Client: How can a binder cover a helical surface where greasy side chains sit among charged ones? My target is an acetyltransferase from Alphaproteobacteria.

Target sequence: MMLKKLALRLFYIVRRGSRILRSAKWHMLVAQCGKRFWVFGRIRMDMPEKIYIGDRVSLNDGVFLIGRDEIRLGHGVTLSPHVLVTSASMDVHQGLPPYPRATGPVVLEDGVWVGAGAIVLPGVTIGRNAVIAAGSVVNKDVPAGHLYGGVPAKMIKKIHDKDAA

Starting minibinder: MEEELKEKEYEEEAKEIVKEFYKSLSSFSDSSIKKFSREDLKEKFEGLLEEMKEQFEENGDEDDEKVFKIVKKLMKEDFDEFLDEIMK

The two are predicted to dock like this:
């Protein structure tokens, strides 16, 4: 009993260190980081110095933020597992390959929830308290208080009357 | 004797946490971390320590608190030298 308890204790010591490190380096590396920034699992950021994080933001396992232009996550934003937010693309209308790079800032306003596996494309603003269904590709702005989903994402329904634009 | 062994285990865990923390930051030293002033980095560091303290206190686990106290001490001891190294 004692030896089993000690073995379990040592196993969890290593896991605690991993949890502490998950958010700690991002606190130091992002442009701004609010209070209660919570990281679950392993995430990635490209150019974190262009990423701005508000209070009470939760980033789940497998989230990837590509900050070649600014990415702003408002207060209370939640990114579910494997969400990709990218501010970078290529402009395929400019000549022939290799195509020139195109960038556009991404803004997720306060209270936005992005469902698992969704992709948010450059230049998109997702309005306050909007919800993005899992697996969606968001290629245009989403108005506040709406649920959008699909590939490409379309309005599904209005969910918050007081936050509607 | 058992108390002394347990305290040694806390110190070893804390040392590994601090080692991995600075190793992780070093991997970003030329690309991201140098984009901030020394004063900005110190402010970020103090904010980080406060967030970690709050997270451990909310859990209520005595062992976590003991390890974190050592982590905080070790991180603070090394921070200025770390900044000197990366800001060269």
């Amino acid at each position: 009993m004692m030896l089993k308890k000690l073995a379990l204790r040592l196993f969890y010591i290593v896991r605690r260190g991993s949890r502490i490190l998950r958010s700690a380096k991002w606190h130091m590396l992002v442009a701004q980081c609010g209070k209660r920034f919570w990281v679950f699992g392993r995430i990635r950021m490209d150019m974190p110095e262009k990423i701005y994080i508000g209070d009470r933001v939760s980033l789940n396992d497998g989230v990837f933020l590509i900050g070649r232009d600014e990415i702003r996550l408002g207060h209370g934003v939640t990114l579910s597992p494997h969400v990709l937010v990218t501010s970078a693309s290529m402009d395929v209308h400019q000549g022939l390959p290799p195509y020139p790079r195109a960038t556009g800032p991404v803004v997720l306003e306060d209270g936005v929830w992005v469902g698992a596996g969704a992709i948010v494309l450059p230049g998109v603003t997702i309005g306050r308290n909007a919800v993005i269904a899992a697996g969606s590709v968001v290629n245009k702005d989403v108005p506040a208080g709406h649920l959008y989903g699909g590939v490409p994402a379309k309005m599904i329904k209005k969910i918050h009357d007081k936050d509607a634009a | 004797m058992e108390e002394e062994l347990k305290e040694k285990e806390y110190e070893e865990e804390a040392k590994e946490i601090v080692k991995e923390f600075y190793k992780s930051l070093s991997s970003f030293s030329d690309s991201s971390i140098k984009k901030f002033s020394r004063e900005d980095l110190k402010e970020k560091f103090e904010g980080l320590l406060e967030e970690m303290k709050e997270q451990f206190e909310e859990n209520g686990d005595e062992d976590d608190e003991k390890v974190f106290k050592i982590v905080k001490k070790l991180m603070k001891e090394d921070f200025d030298e770390f900044l000197d190294e990366i800001m060269k």

Consultant: It needs to bury the nonpolar patches while leaving charges paired or in water. All structures and outcomes here are computed predictions, unconfirmed by experiment.

Client: The first step swaps binder residues: Ser32Thr, Leu48Val and Glu54Asp. Ser32 meets target Pro48 and Glu49, Leu48 meets target Ala24, His27 and Met28, and Glu54 has no lasting partner.

Consultant: This outperforms the start in silico and becomes the running best. Val48 keeps the same partners, Asp54 stays free, and Thr32 adds target Leu29. Threonine's extra methyl may help, though no swap is isolated.

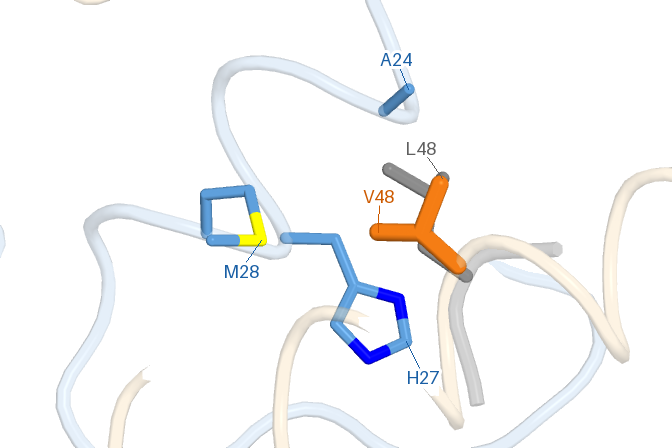
Binder Leu48Val with target Ala24, His27 and Met28, showing the old side chain gray, the new orange and target residues blue. Here and below, any dashes link polar atoms that lie close in one sampled model; the text goes by what most predictions agree on, which may be fewer bonds.

Client: What about Glu13Ala, Leu25Met and Leu41Ala? Glu13 touches target Ile13 and pairs with Arg16, Leu25 rests on target Lys25, Met28 and Leu29, and Leu41 grazes that Met28.

Consultant: The predicted effect is strongly negative. Ala13 cannot form the salt bridge and Met25 loses target Leu29; either could contribute.

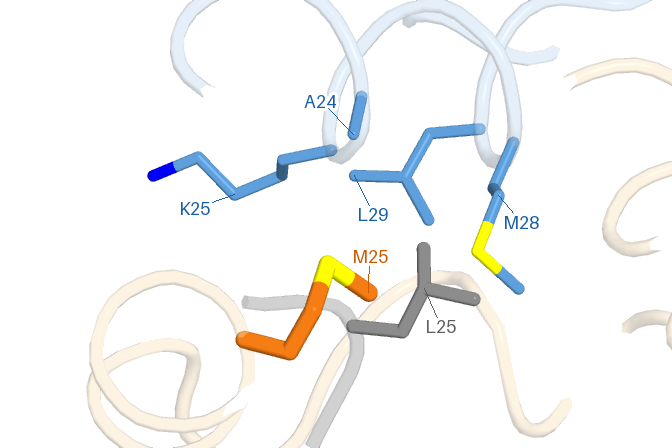
Leu25Met beside target Ala24, Lys25, Met28 and Leu29.

Client: And Glu9Asp, shortening the acid paired with target Arg9?

Consultant: The prediction is essentially unchanged. Asp9 keeps the salt bridge, so either length seems adequate. The running best stays.

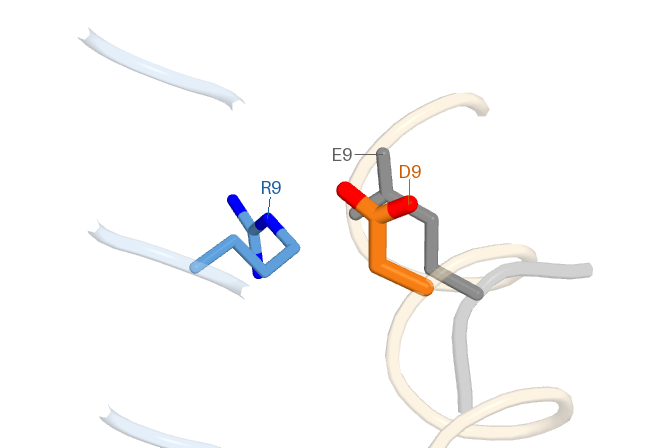
Glu9Asp beside target Arg9.

Client: Next come Ile17Val, Leu25Tyr and Gln55Glu. Ile17 covers target Gly17, Leu25 the patch around target Met28, and Gln55 target Trp38.

Consultant: They underperform badly in silico, with no reliable placement of the binder. Tyrosine might crowd the patch, but the swaps cannot be separated.

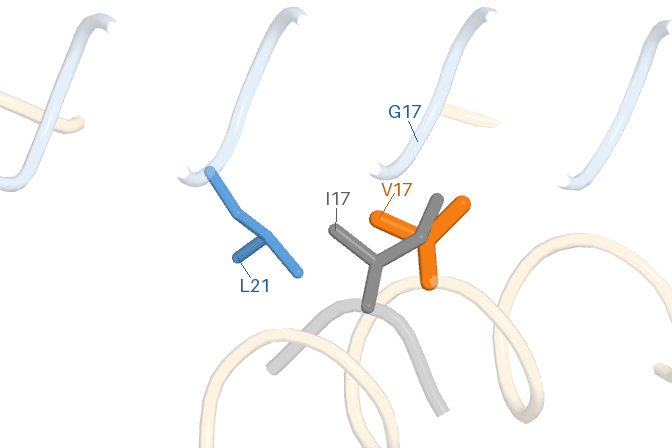
Ile17Val beside target Gly17 and Leu21.

Client: How about Glu13Asp, Phe21Val and Gln55Asn? Glu13 pairs with target Arg16, Phe21 covers target Leu21, Ala24 and Met28, and Gln55 meets target Trp38.

Consultant: The predicted effect is sharply negative, and the binding arrangement becomes uncertain. Every side chain shrinks, so lost reach is a plausible cause.

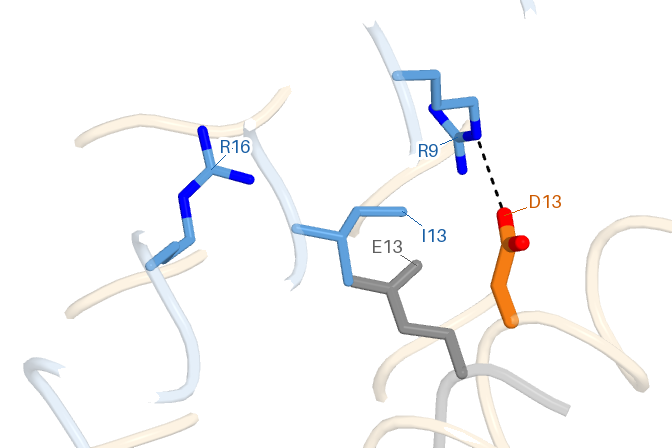
Glu13Asp beside target Arg9, Ile13 and Arg16.

Client: Phe68, in the binder's third helix, lies against target Arg16 and Ile20. What does Phe68Trp do?

Consultant: It comes out about level in silico and is not kept. Trp68 has no persistent target contact, suggesting that this packing is dispensable.

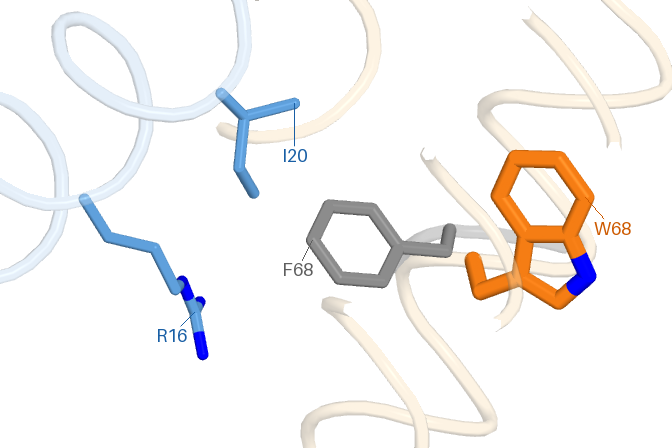
Phe68Trp beside target Arg16 and Ile20.

Client: And Lys44Ala, in the second helix? Lys44 leans on target Met28 and hydrogen-bonds to the backbone of target Val30 and Ala31.

Consultant: This swap alone underperforms severely in silico, leaving no dependable complex. Lysine probably anchors the binder by offering its amine to carbonyls just past the target helix, which alanine cannot do.

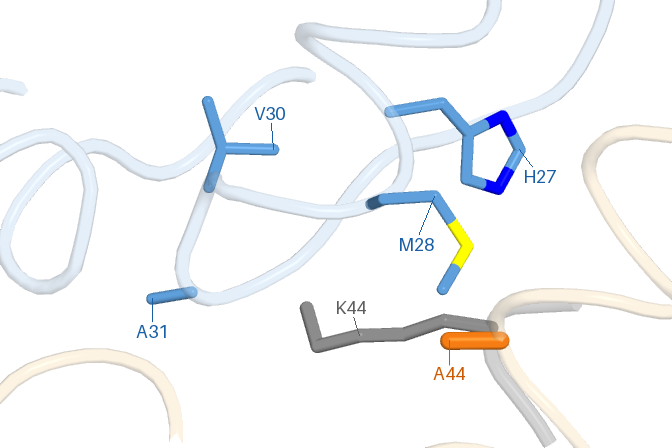
Lys44Ala, overlaid on the earlier design's pose, beside target His27, Met28, Val30 and Ala31.

Client: Gly47 only brushes target His27. What happens with Gly47Tyr?

Consultant: The predicted effect is strongly negative. Tyr47 reaches target His27, Gly34 and Lys35, hydrogen-bonding to the Lys35 backbone. These gains don't explain the result; perhaps the ring disturbs how the helix sits.

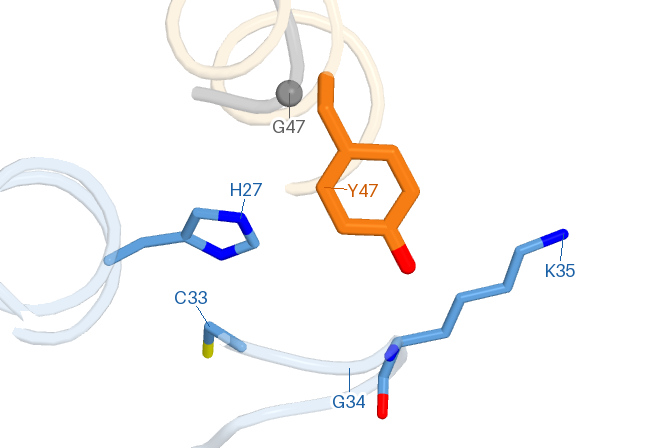
Gly47Tyr beside target His27, Cys33, Gly34 and Lys35.

Client: Consider Phe21Ile, Val48Gly and Phe68Leu. Phe21 and Val48 share target Ala24 and Met28, while Phe68 meets target Arg16 and Ile20.

Consultant: The design underperforms heavily in silico and finds no convincing orientation. Together the swaps probably hollow out the nonpolar interface, and glycine may also loosen the helix.

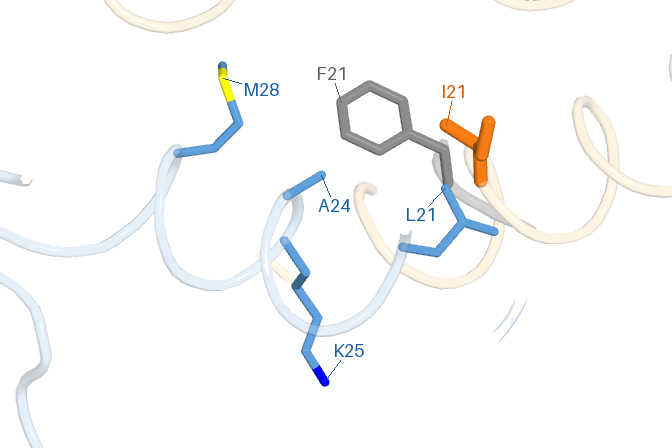
Phe21Ile, overlaid on the earlier design's pose, beside target Leu21, Ala24, Lys25 and Met28.

Client: What of Thr32Lys, Val48His and Asp61Gln? Thr32 touches target Leu29, Pro48 and Glu49, Val48 sits against target Ala24, His27 and Met28, and Asp61 skims target Arg16.

Consultant: The predicted effect is very negative, with no trustworthy docking. Larger polar groups at binder positions 32 and 48 may suit those nonpolar neighbors poorly.

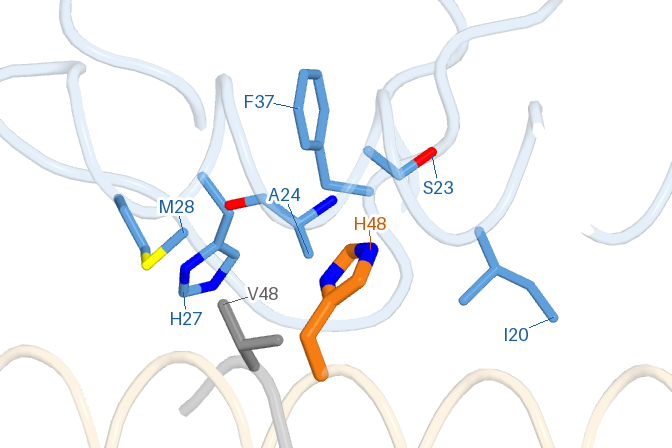
Val48His beside target Ile20, Ser23, Ala24, His27, Met28 and Phe37.

Client: And Met52Tyr, where methionine just reaches target Ile20?

Consultant: It underperforms in silico. Tyr52 settles on target Ile20 and Ala24, but binder Phe21 loses target Met28 and binder Glu9 its salt bridge. The rigid ring may displace neighboring packing.

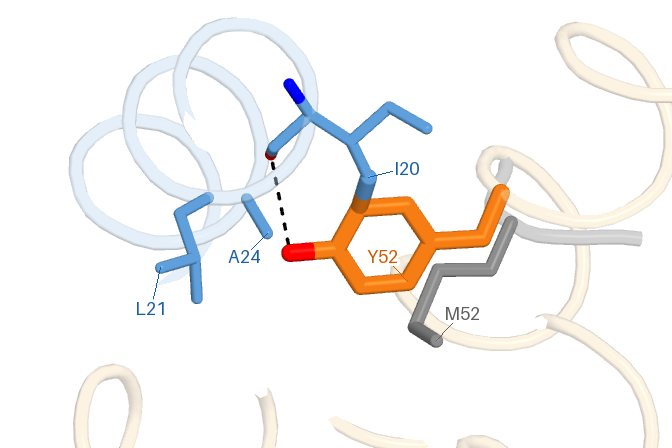
Met52Tyr beside target Ile20, Leu21 and Ala24.

Client: Leu25Gly removes the side chain touching target Lys25, Met28 and Leu29. What follows?

Consultant: Here the predicted effect is negative. Gly25 holds no stable contact, and although binder Phe28 picks up target Met28, Phe21 lets it go. Leucine's size and shape apparently suit this patch.

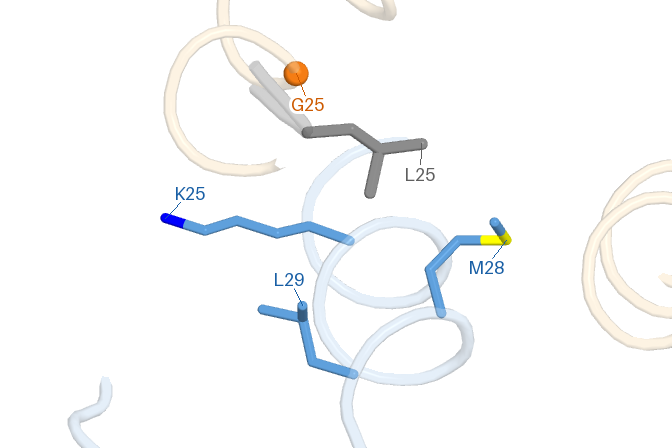
Leu25Gly beside target Lys25, Met28 and Leu29.

Client: Does Phe68His matter, given phenylalanine's contacts with target Arg16 and Ile20?

Consultant: The prediction hardly moves, and the swap is not kept. His68 retains only target Ile20. As with tryptophan, the position seems tolerant of another ring.

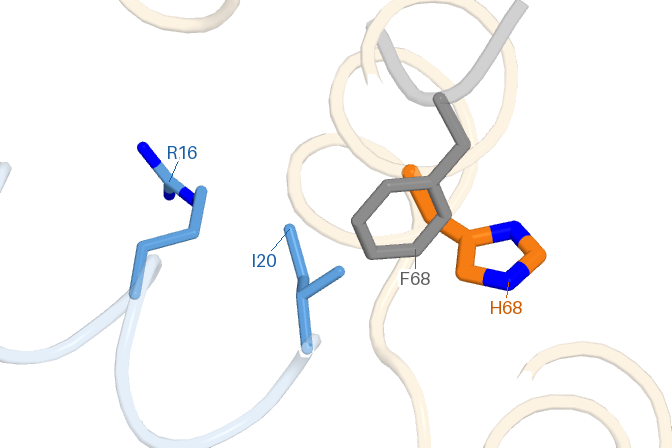
Phe68His beside target Arg16 and Ile20.

Client: Now Ile17Val, Phe45Tyr and Glu51Val. Ile17 covers target Gly17, Phe45 touches target Met28, and Glu51 meets target Lys35 and hydrogen-bonds to the Arg36 backbone.

Consultant: The combination underperforms in silico. Val17 merely grazes target Leu21, Tyr45 keeps Met28, and Val51 trades its loop contacts for target His27. The lost hydrogen bond and thinner packing may both count.

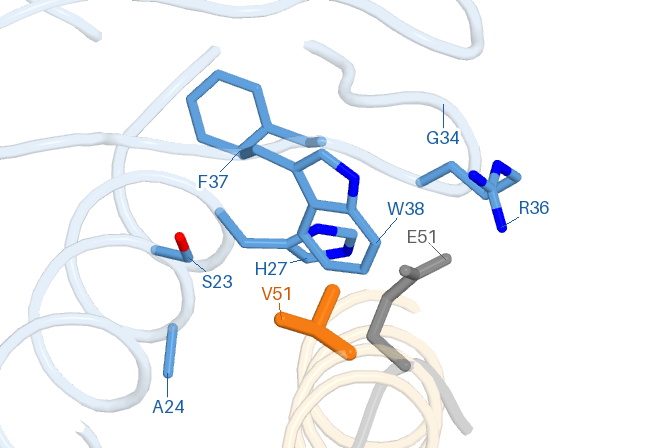
Glu51Val beside target Ser23, Ala24, His27, Gly34, Arg36, Phe37 and Trp38.

Client: What about Asp61Asn, in a binder loop that skims target Arg16?

Consultant: The predicted effect is neutral, so the running best stands. Asn61 has no regular partner, and the charge here probably contributes little.

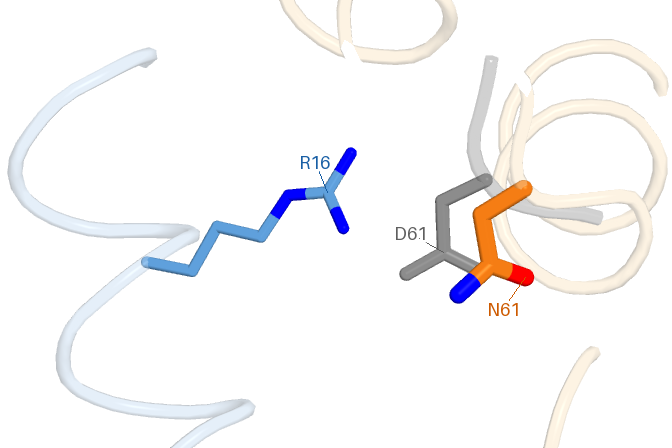
Asp61Asn beside target Arg16.

Client: And Ile17Met, where the binder's first helix faces target Gly17?

Consultant: It outperforms the running best in silico and replaces it. Met17 covers target Gly17 and extends to Leu21; a long, flexible nonpolar chain likely fills the space that glycine leaves. The binder's N-terminal end also gains target Met2 and Leu6, while binder Glu9 and Glu13 lose their salt bridges.

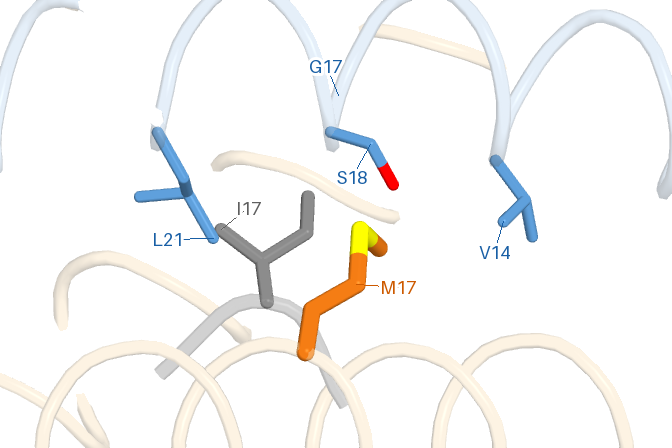
Ile17Met beside target Val14, Gly17, Ser18 and Leu21.

Client: From there, what about Met17Lys, Ile33Tyr and Glu51Asp? Met17 covers target Gly17 and Leu21, Ile33 touches target Leu29, and Glu51 meets target Lys35 and Arg36.

Consultant: The predicted effect is negative. Lys17 only brushes target Val14, Ser18 and Leu21. Tyr33 keeps Leu29, and Asp51 keeps the backbone bond but loses target Lys35. Charge may be unwelcome at binder position 17, though that swap is not isolated.

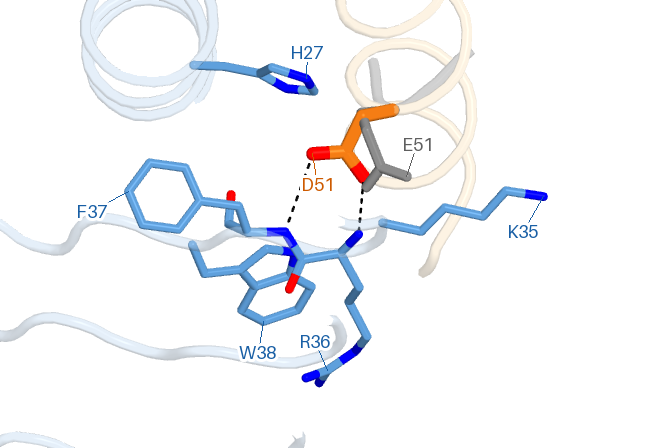
Glu51Asp beside target His27, Lys35, Arg36, Phe37 and Trp38.

Client: And Lys35Ser, Leu41Tyr and Glu51Asn? Binder Lys35 pairs with target Glu49, Leu41 grazes target Met28, and Glu51 meets target Lys35 and Arg36.

Consultant: They roughly match the running best in silico and are not kept. Ser35 gives up the salt bridge, Tyr41 remains marginal, and Asn51 adds hydrogen bonds to target His27 and the Gly34 backbone. Gains and losses may cancel.

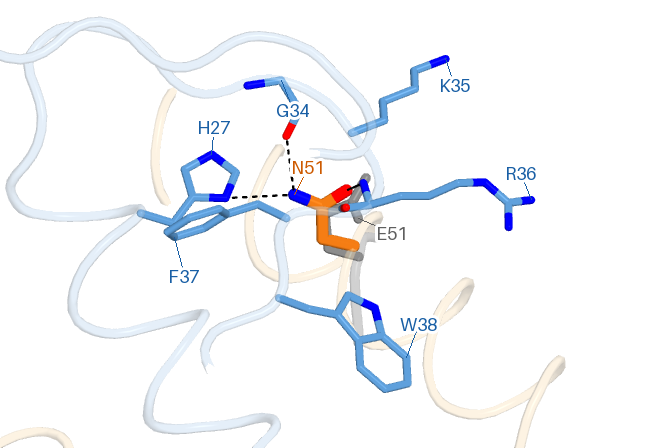
Glu51Asn beside target His27, Gly34, Lys35, Arg36, Phe37 and Trp38.

Client: Which design is best overall?

Consultant: The one carrying Ile17Met, Ser32Thr, Leu48Val and Glu54Asp. It far outperforms the start in silico, with a confidently predicted interface.

Final sequence: MEEELKEKEYEEEAKEMVKEFYKSLSSFSDSTIKKFSREDLKEKFEGVLEEMKDQFEENGDEDDEKVFKIVKKLMKEDFDEFLDEIMK

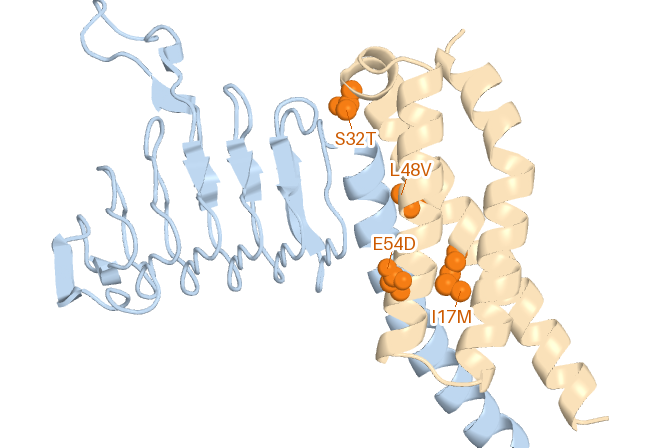
The whole final complex, target pale blue and binder pale orange, with side chains that differ from the start as orange spheres.

Client: So what does this target want?

Consultant: The predictions favor nonpolar cover along target Gly17, Leu21, Ala24, Met28 and Leu29. On the binder, that means flexible methionine at 17 and leucine at 25, with Lys44 bonding to the target backbone. Evidence from combined swaps also supports Phe21, Thr32, Val48 and a hydrogen-bonding side chain at 51. Binder positions 9, 61 and 68 tolerate the substitutions tried.

The predictions argue against stripping the side chain from binder 25 or 44, or adding tyrosine at 47 or 52, even when it makes new contacts. More tentatively, they disfavor charge at 17 and large polar groups at 32 and 48.